How does a small protein grip a surface that is partly greasy and partly charged? This site on a DUF177 domain-containing protein from unclassified Acidobacteriota mixes aromatic and aliphatic side chains with acidic ones and exposed backbone, and any polar group a binder covers must trade water for another partner.

Target sequence: MLLDLTRYRQRLDRFARTFQAPDVSDESDHYRVVSPVELAFEIHKDKDRFRLVGTVKADLELSCSRCLDAYRVEVNTPFDLRYLPVSAMSAESEREVADEDFDTSYYREDQIDLNELLREQFYLSLPMKPLCRDDCRGLCPQCGANLNLAACACSSTWEESRLAALEALAGDRSDRSNRSDRSNQRTPER

Starting design, a helical minibinder of 65 residues: SRDAEYRLYLEMLALARQDLRENGITLSEALIKFIVKRTMFREQRKGASDEEQIEALFAPLERLR

A model of the two together, with the target as the first chain:
Amino acid sequence: MLLDLTRYRQRLDRFARTFQAPDVSDESDHYRVVSPVELAFEIHKDKDRFRLVGTVKADLELSCSRCLDAYRVEVNTPFDLRYLPVSAMSAESEREVADEDFDTSYYREDQIDLNELLREQFYLSLPMKPLCRDDCRGLCPQCGANLNLAACACSSTWEESRLAALEALAGDRSDRSNRSDRSNQRTPER
Amino acid sequence: SRDAEYRLYLEMLALARQDLRENGITLSEALIKFIVKRTMFREQRKGASDEEQIEALFAPLERLR
């Protein structure tokens, strides 16, 4: 969806829209939109410069990095974005890029792509390594069973069929899938 | 892949932390992560390679000096 900037002539204006999930979904995204997306912001105009200050709210579905199961995350994120015309990008290069534009984007043809705005906010709001829970046990490396839901009889090389049979007679198979030492294992940063 | 992207993220974080430390700049971890993630997002939308994403990281870092 394109925001037509020629429609906003006042110093202060407002925009609010609910997007349906099919309208903002892209198969290449690492998340799936599973609710209506609520986008609302104020538009602060200064000549050809625009500042969009608002919030985005949606429920997203992620795939857990350890067990691969789908889980939901609520996104409710404020934003404060500056939009300059693309012609100013060239001028700012010549005037030395001393501006503090961590939240600056550029627009073309008096339009802002709201789908790209939404994608950026979702990307920034989500962890780079999603986990359904911090202590997710993941998948058995041998059979692929989700160890959060069930134990499996799979074992490391020292759990031969005879050892697995003895443990089956004990009637407890939970937590036997992880026999590696805990030393030197580091949790990747999220 | 998701795993490759996460490894690039960790590498870019390490490079950002090193550059900030070498230049005597202290930022919160949240802001460092924001800078790296936004760089990755915007460069990936342009089709940037991993090397191009890493190179793009230093423009915002230089502006902090």

All structures and effects here are computed, by comparing predicted interfaces, and none is measured. Each variant is judged against the parent sequence, the best design up to that point. Substitutions are always in the binder.

Problem: What does R2I+K33Q+K37T do? R2 hydrogen-bonds to target H30, and K33 forms a salt bridge with target E189. K37 lies against the target's L124 and M128 and hydrogen-bonds to the backbone of L124 and L126.

Solution: The predicted loss is large, with no reliable binding mode left. Threonine is probably too short to reach the backbone that K37 holds, though the other substitutions may contribute.

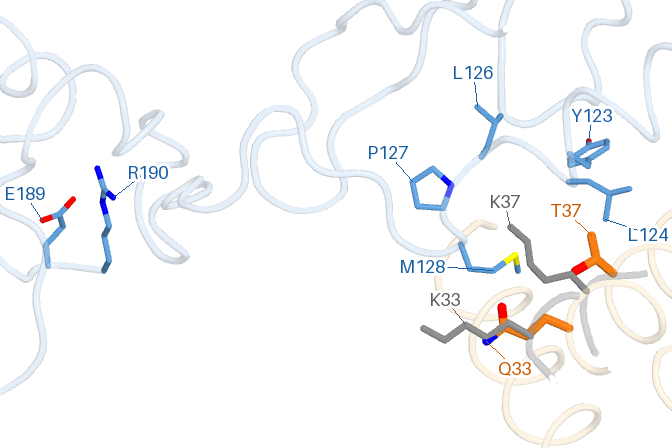
K37T and K33Q near target L124, L126, M128 and E189, with old side chains gray, new ones orange and target residues blue. In every panel, a dashed line is a polar contact in that particular model; the description keeps to bonds found in a majority of the models.

Problem: How does E5D+L10W+R63K fare? E5 hydrogen-bonds to target H30 and Y123 and rests on M128. L10 has no lasting target contact, and R63 pairs with target D101.

Solution: This variant underperforms in silico. D5 only grazes target H30 and M128, while W10 and K63 find no stable partner. Both charges are preserved, so shorter reach may be the trouble, but the effects cannot be separated.

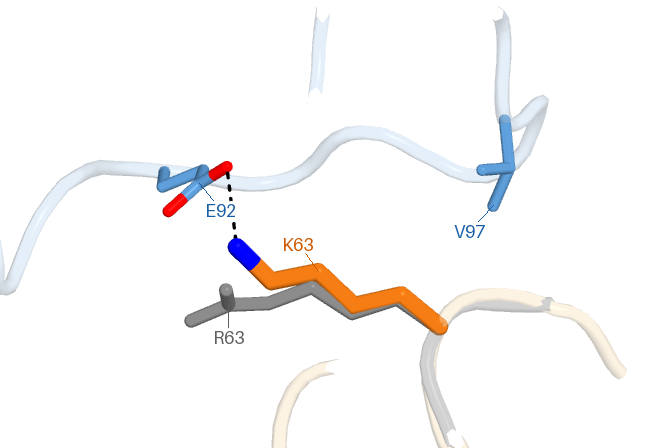
R63K with target E92 and V97.

Problem: What about R38H alone? R38, in the second helix, lies against target F102, hydrogen-bonds to its backbone and forms a salt bridge with D103.

Solution: The variant is predicted to bind far more weakly and has no dependable placement. Histidine is shorter and mostly neutral, so it likely cannot match arginine's blend of packing, hydrogen bonding and charge.

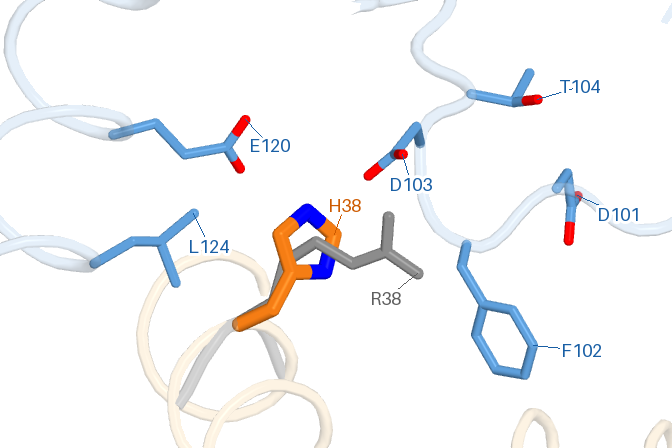
R38H among target D101, F102, D103 and T104.

Problem: What follows from E29G, at a second-helix position with no persistent target contact?

Solution: A large predicted loss follows, and the complex becomes uncertain. Contacts do not explain it; glycine's flexibility may destabilize the helix that supplies much of the interface.

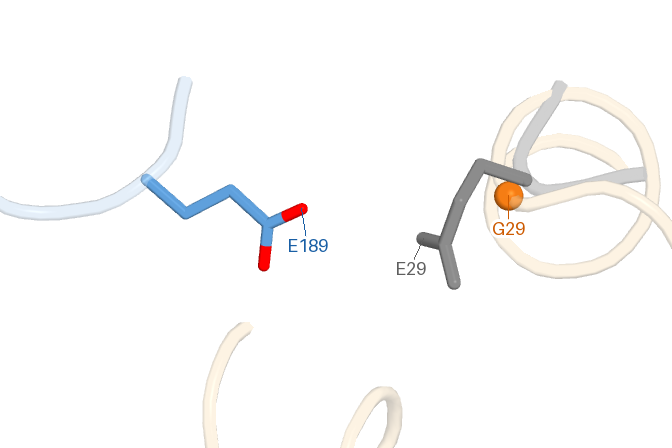
E29G with target E189.

Problem: A14, T39 and E51 each sit in a different helix, and none regularly touches the target. What does A14P+T39I+E51D bring?

Solution: It underperforms badly in silico, with no trustworthy arrangement on the target. Proline lacks the backbone NH that a helix needs, making A14P a plausible but unproven culprit.

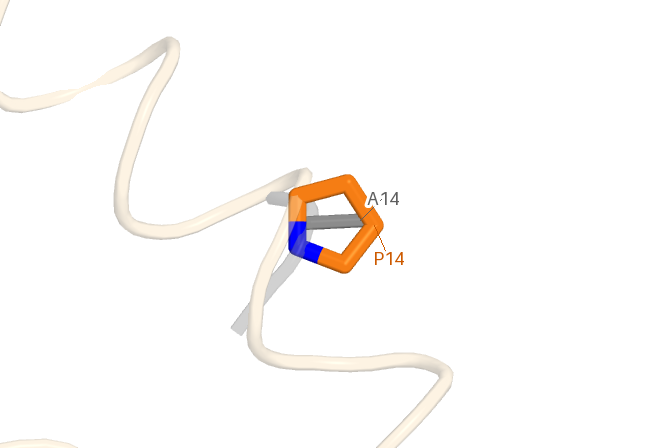
A14P, with no target residue close enough to draw.

Problem: What happens with Y9F+R42L+R45E? Y9 rests on target M128. R42 hydrogen-bonds to the target's T104 backbone and S105 and pairs with E120. R45 pairs with target E116 but lies near the like-charged R119.

Solution: Predicted binding falls sharply, and no convincing complex emerges. Leucine cannot make R42's polar bonds, and E45 may repel target E116. Either could matter, as could the missing Y9 hydroxyl.

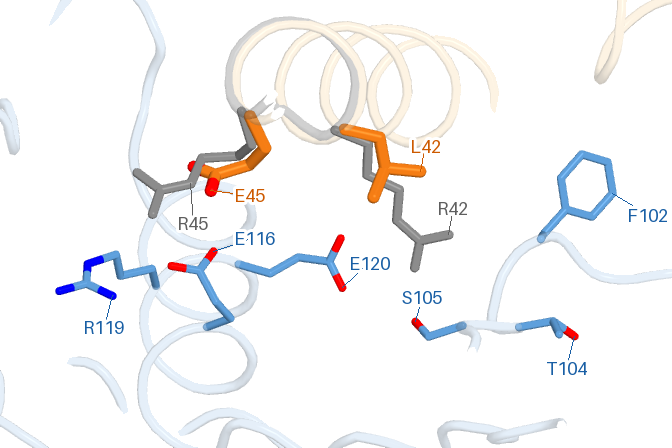
R42L and R45E near target T104, S105, E116, R119 and E120.

Problem: And R17E+F41A+R42K? R17 has no regular target partner, F41 lies across target R119, E120 and Y123, and R42 links target T104, S105 and E120.

Solution: Here the predicted loss is large, and the binder's position is unresolved. Alanine removes a broad aromatic surface, and lysine offers fewer hydrogen-bonding directions than arginine. Both are plausible costs, though neither is tested alone.

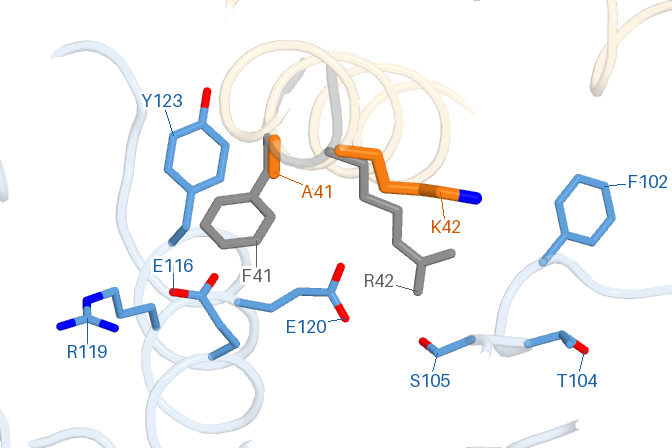
R42K and F41A near target T104, S105, R119, E120 and Y123.

Problem: What does E5L do by itself? The first-helix glutamate touches target M128 and hydrogen-bonds to H30 and Y123.

Solution: The variant is predicted to bind more weakly. L5 sits against target H30 and M128, but the hydrogen bonds are gone, and binder Y6 leaves target R190. Greasy contact apparently does not repay the lost polar bonds.

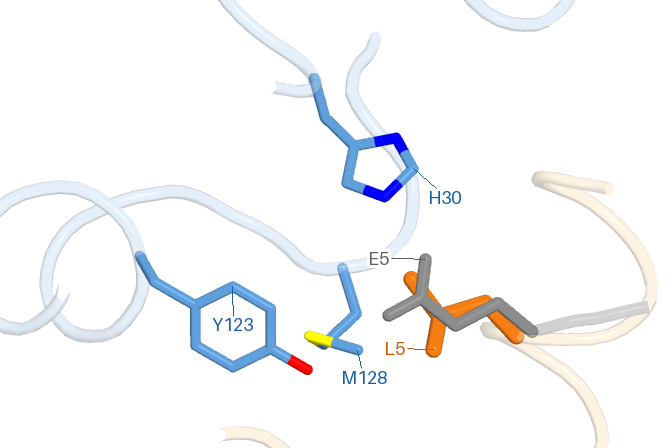
E5L with target H30, Y123 and M128.

Problem: Y9 leans on target M128 from the first helix. How does Y9W compare?

Solution: It underperforms by a wide margin in silico and yields no credible docked structure. Tryptophan's larger double ring may not fit the space that tyrosine occupies.

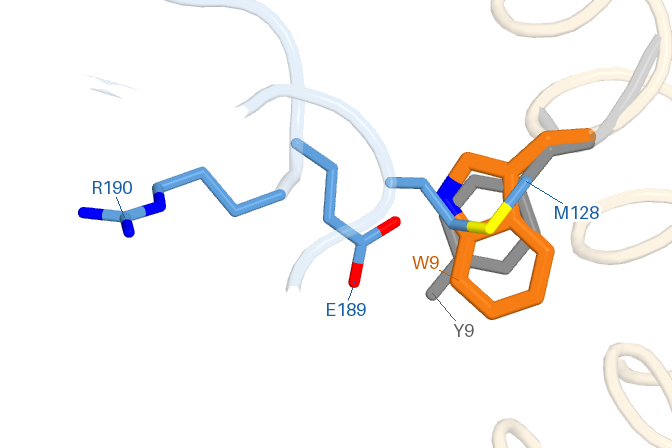
Y9W with target M128, E189 and R190.

Problem: What comes of P60V, where the third-helix proline touches target F102?

Solution: A predicted gain makes this the new parent sequence. V60 still touches target F102, and binder Y6 loses its contact with target R190, so the contacts offer little explanation. Valine may steady the helix by restoring a backbone NH, or fit the aromatic ring better.

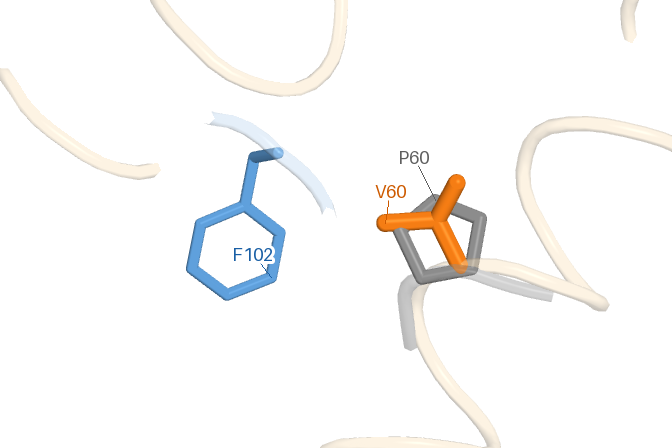
P60V beside target F102.

Problem: With V60 in place, what does D50A do? D50, in the third helix, makes no sustained target contact.

Solution: It gives a predicted loss. A50 does not engage the target either, so the cause is presumably indirect. Aspartate near the start of a helix often stabilizes it, which may apply here.

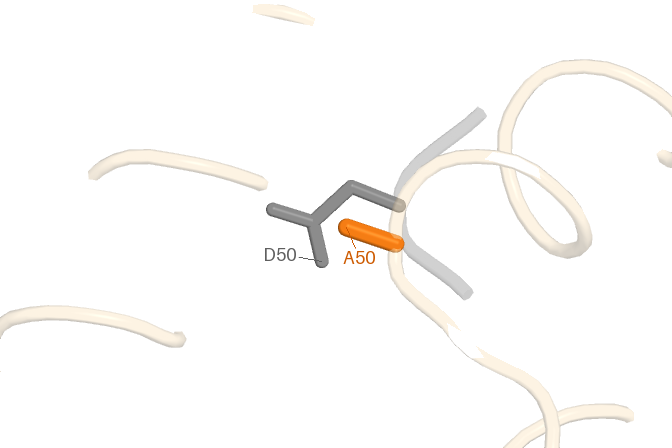
D50A, with no target residue within drawing range.

Problem: How does K33E+F34Y+L64F perform? In this parent sequence, K33 only brushes target E189 and R190, F34 rests on target L124, and L64 on target F102.

Solution: The variant outperforms in silico, and all three substitutions join V60 in the parent sequence. Y34 keeps target L124, adds contact with F102 and D103, and hydrogen-bonds to D103. F64 stays on target F102, E33 has no lasting partner, and binder R38 gives up a salt bridge to target E120. Tyrosine's hydroxyl and F64's larger surface could both help, but the credit belongs to the set.

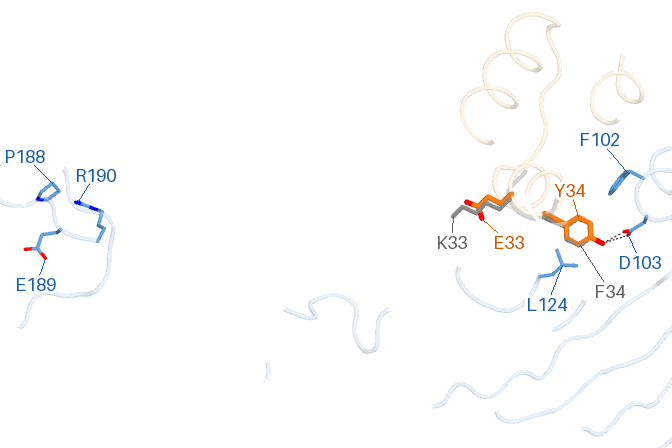
F34Y and K33E with target F102, D103, L124 and E189.

Problem: L31, in the second helix, just skims target F102. What does L31M change?

Solution: Predicted binding is essentially unchanged, so L31 stays. M31 makes fuller contact with target F102, but the ring may already be well enough covered that this adds little.

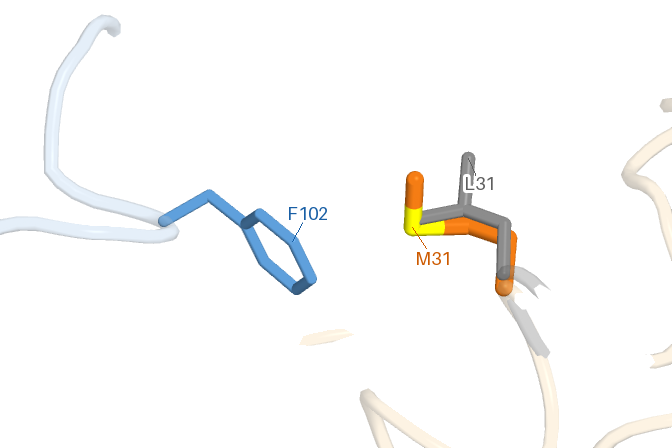
L31M beside target F102.

Problem: What is the effect of R2K+E5R+R38A? R2 rests on target H30, while E5 touches target M128 and hydrogen-bonds to Y123. R38 lies against target F102 and D103, pairs with D103 and bonds to the backbone of F102 and T104.

Solution: This variant is predicted to bind much more weakly. K2 only grazes target S63, R5 touches H30 and M128 without the Y123 bond, and A38 scarcely reaches L124. Binder K37 and R42 lose backbone bonds to target Y123 and T104 respectively, although binder R63 gains one to target E100. Given the R38H result, losing that arginine is a likely contributor.

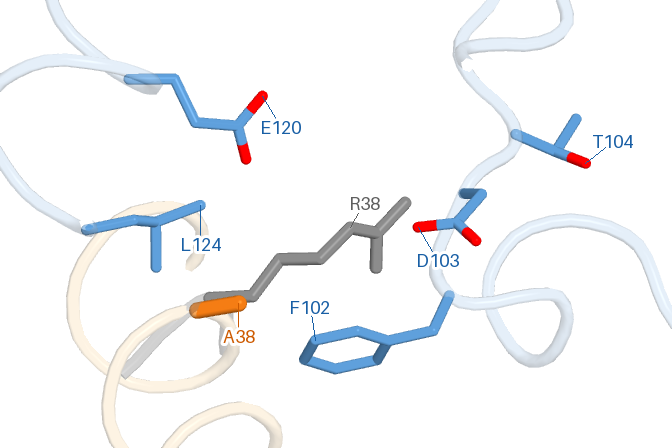
R38A among target F102, D103, T104, E120 and L124.

Problem: How does Y9Q fare, replacing the ring that lies on target M128?

Solution: The result is a large predicted loss. Q9 still touches target M128 and even gains a hydrogen bond to Y123, but binder Y34 loses its packing against target D103, and binder R38 its salt bridge there. Taken with Y9W, this suggests that a ring of tyrosine's size helps seat the whole binder.

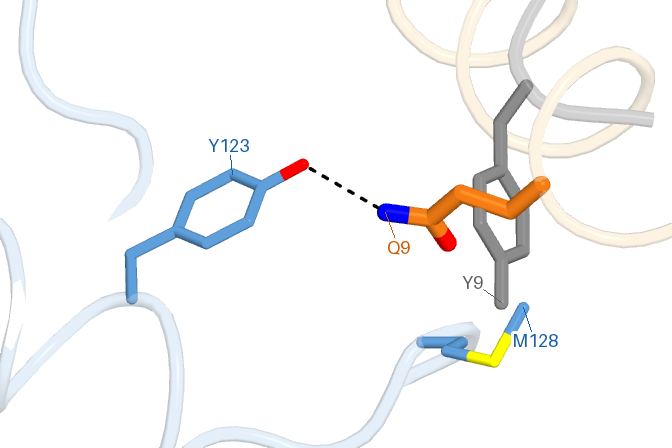
Y9Q with target Y123 and M128.

The best design overall carries K33E+F34Y+P60V+L64F. It outperforms the starting design in silico, and its interface is predicted with confidence.

Final sequence: SRDAEYRLYLEMLALARQDLRENGITLSEALIEYIVKRTMFREQRKGASDEEQIEALFAVLERFR

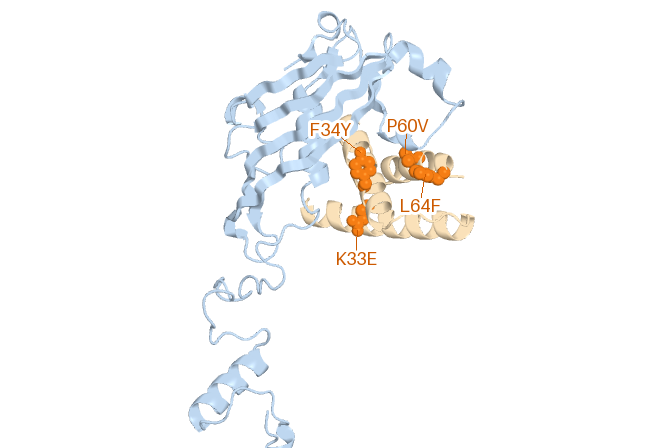
The final complex, with the target pale blue, the binder pale orange and side chains that differ from the start as orange spheres.

For this target, the predictions favor hydrophobic cover around F102, supplied by binder Y34, I35, V60 and F64, with Y34 also hydrogen-bonding to target D103. They favor arginine at binder position 38 for the target's D103 and nearby backbone. Binder K37, F41, R42 and R45 complete the second helix's face, with long cations reaching the target's backbone and acids and a ring lying on target Y123, though their importance is inferred only from combined substitutions.

On the first helix, the predictions favor glutamate at position 5, bonded to target Y123, and tyrosine at position 9, against target M128. They disfavor shortening the interface's charged side chains, replacing Y9 with tryptophan or glutamine, and putting glycine or proline into helices. Even binder residues away from the interface, such as E29 and D50, can carry a predicted cost when changed.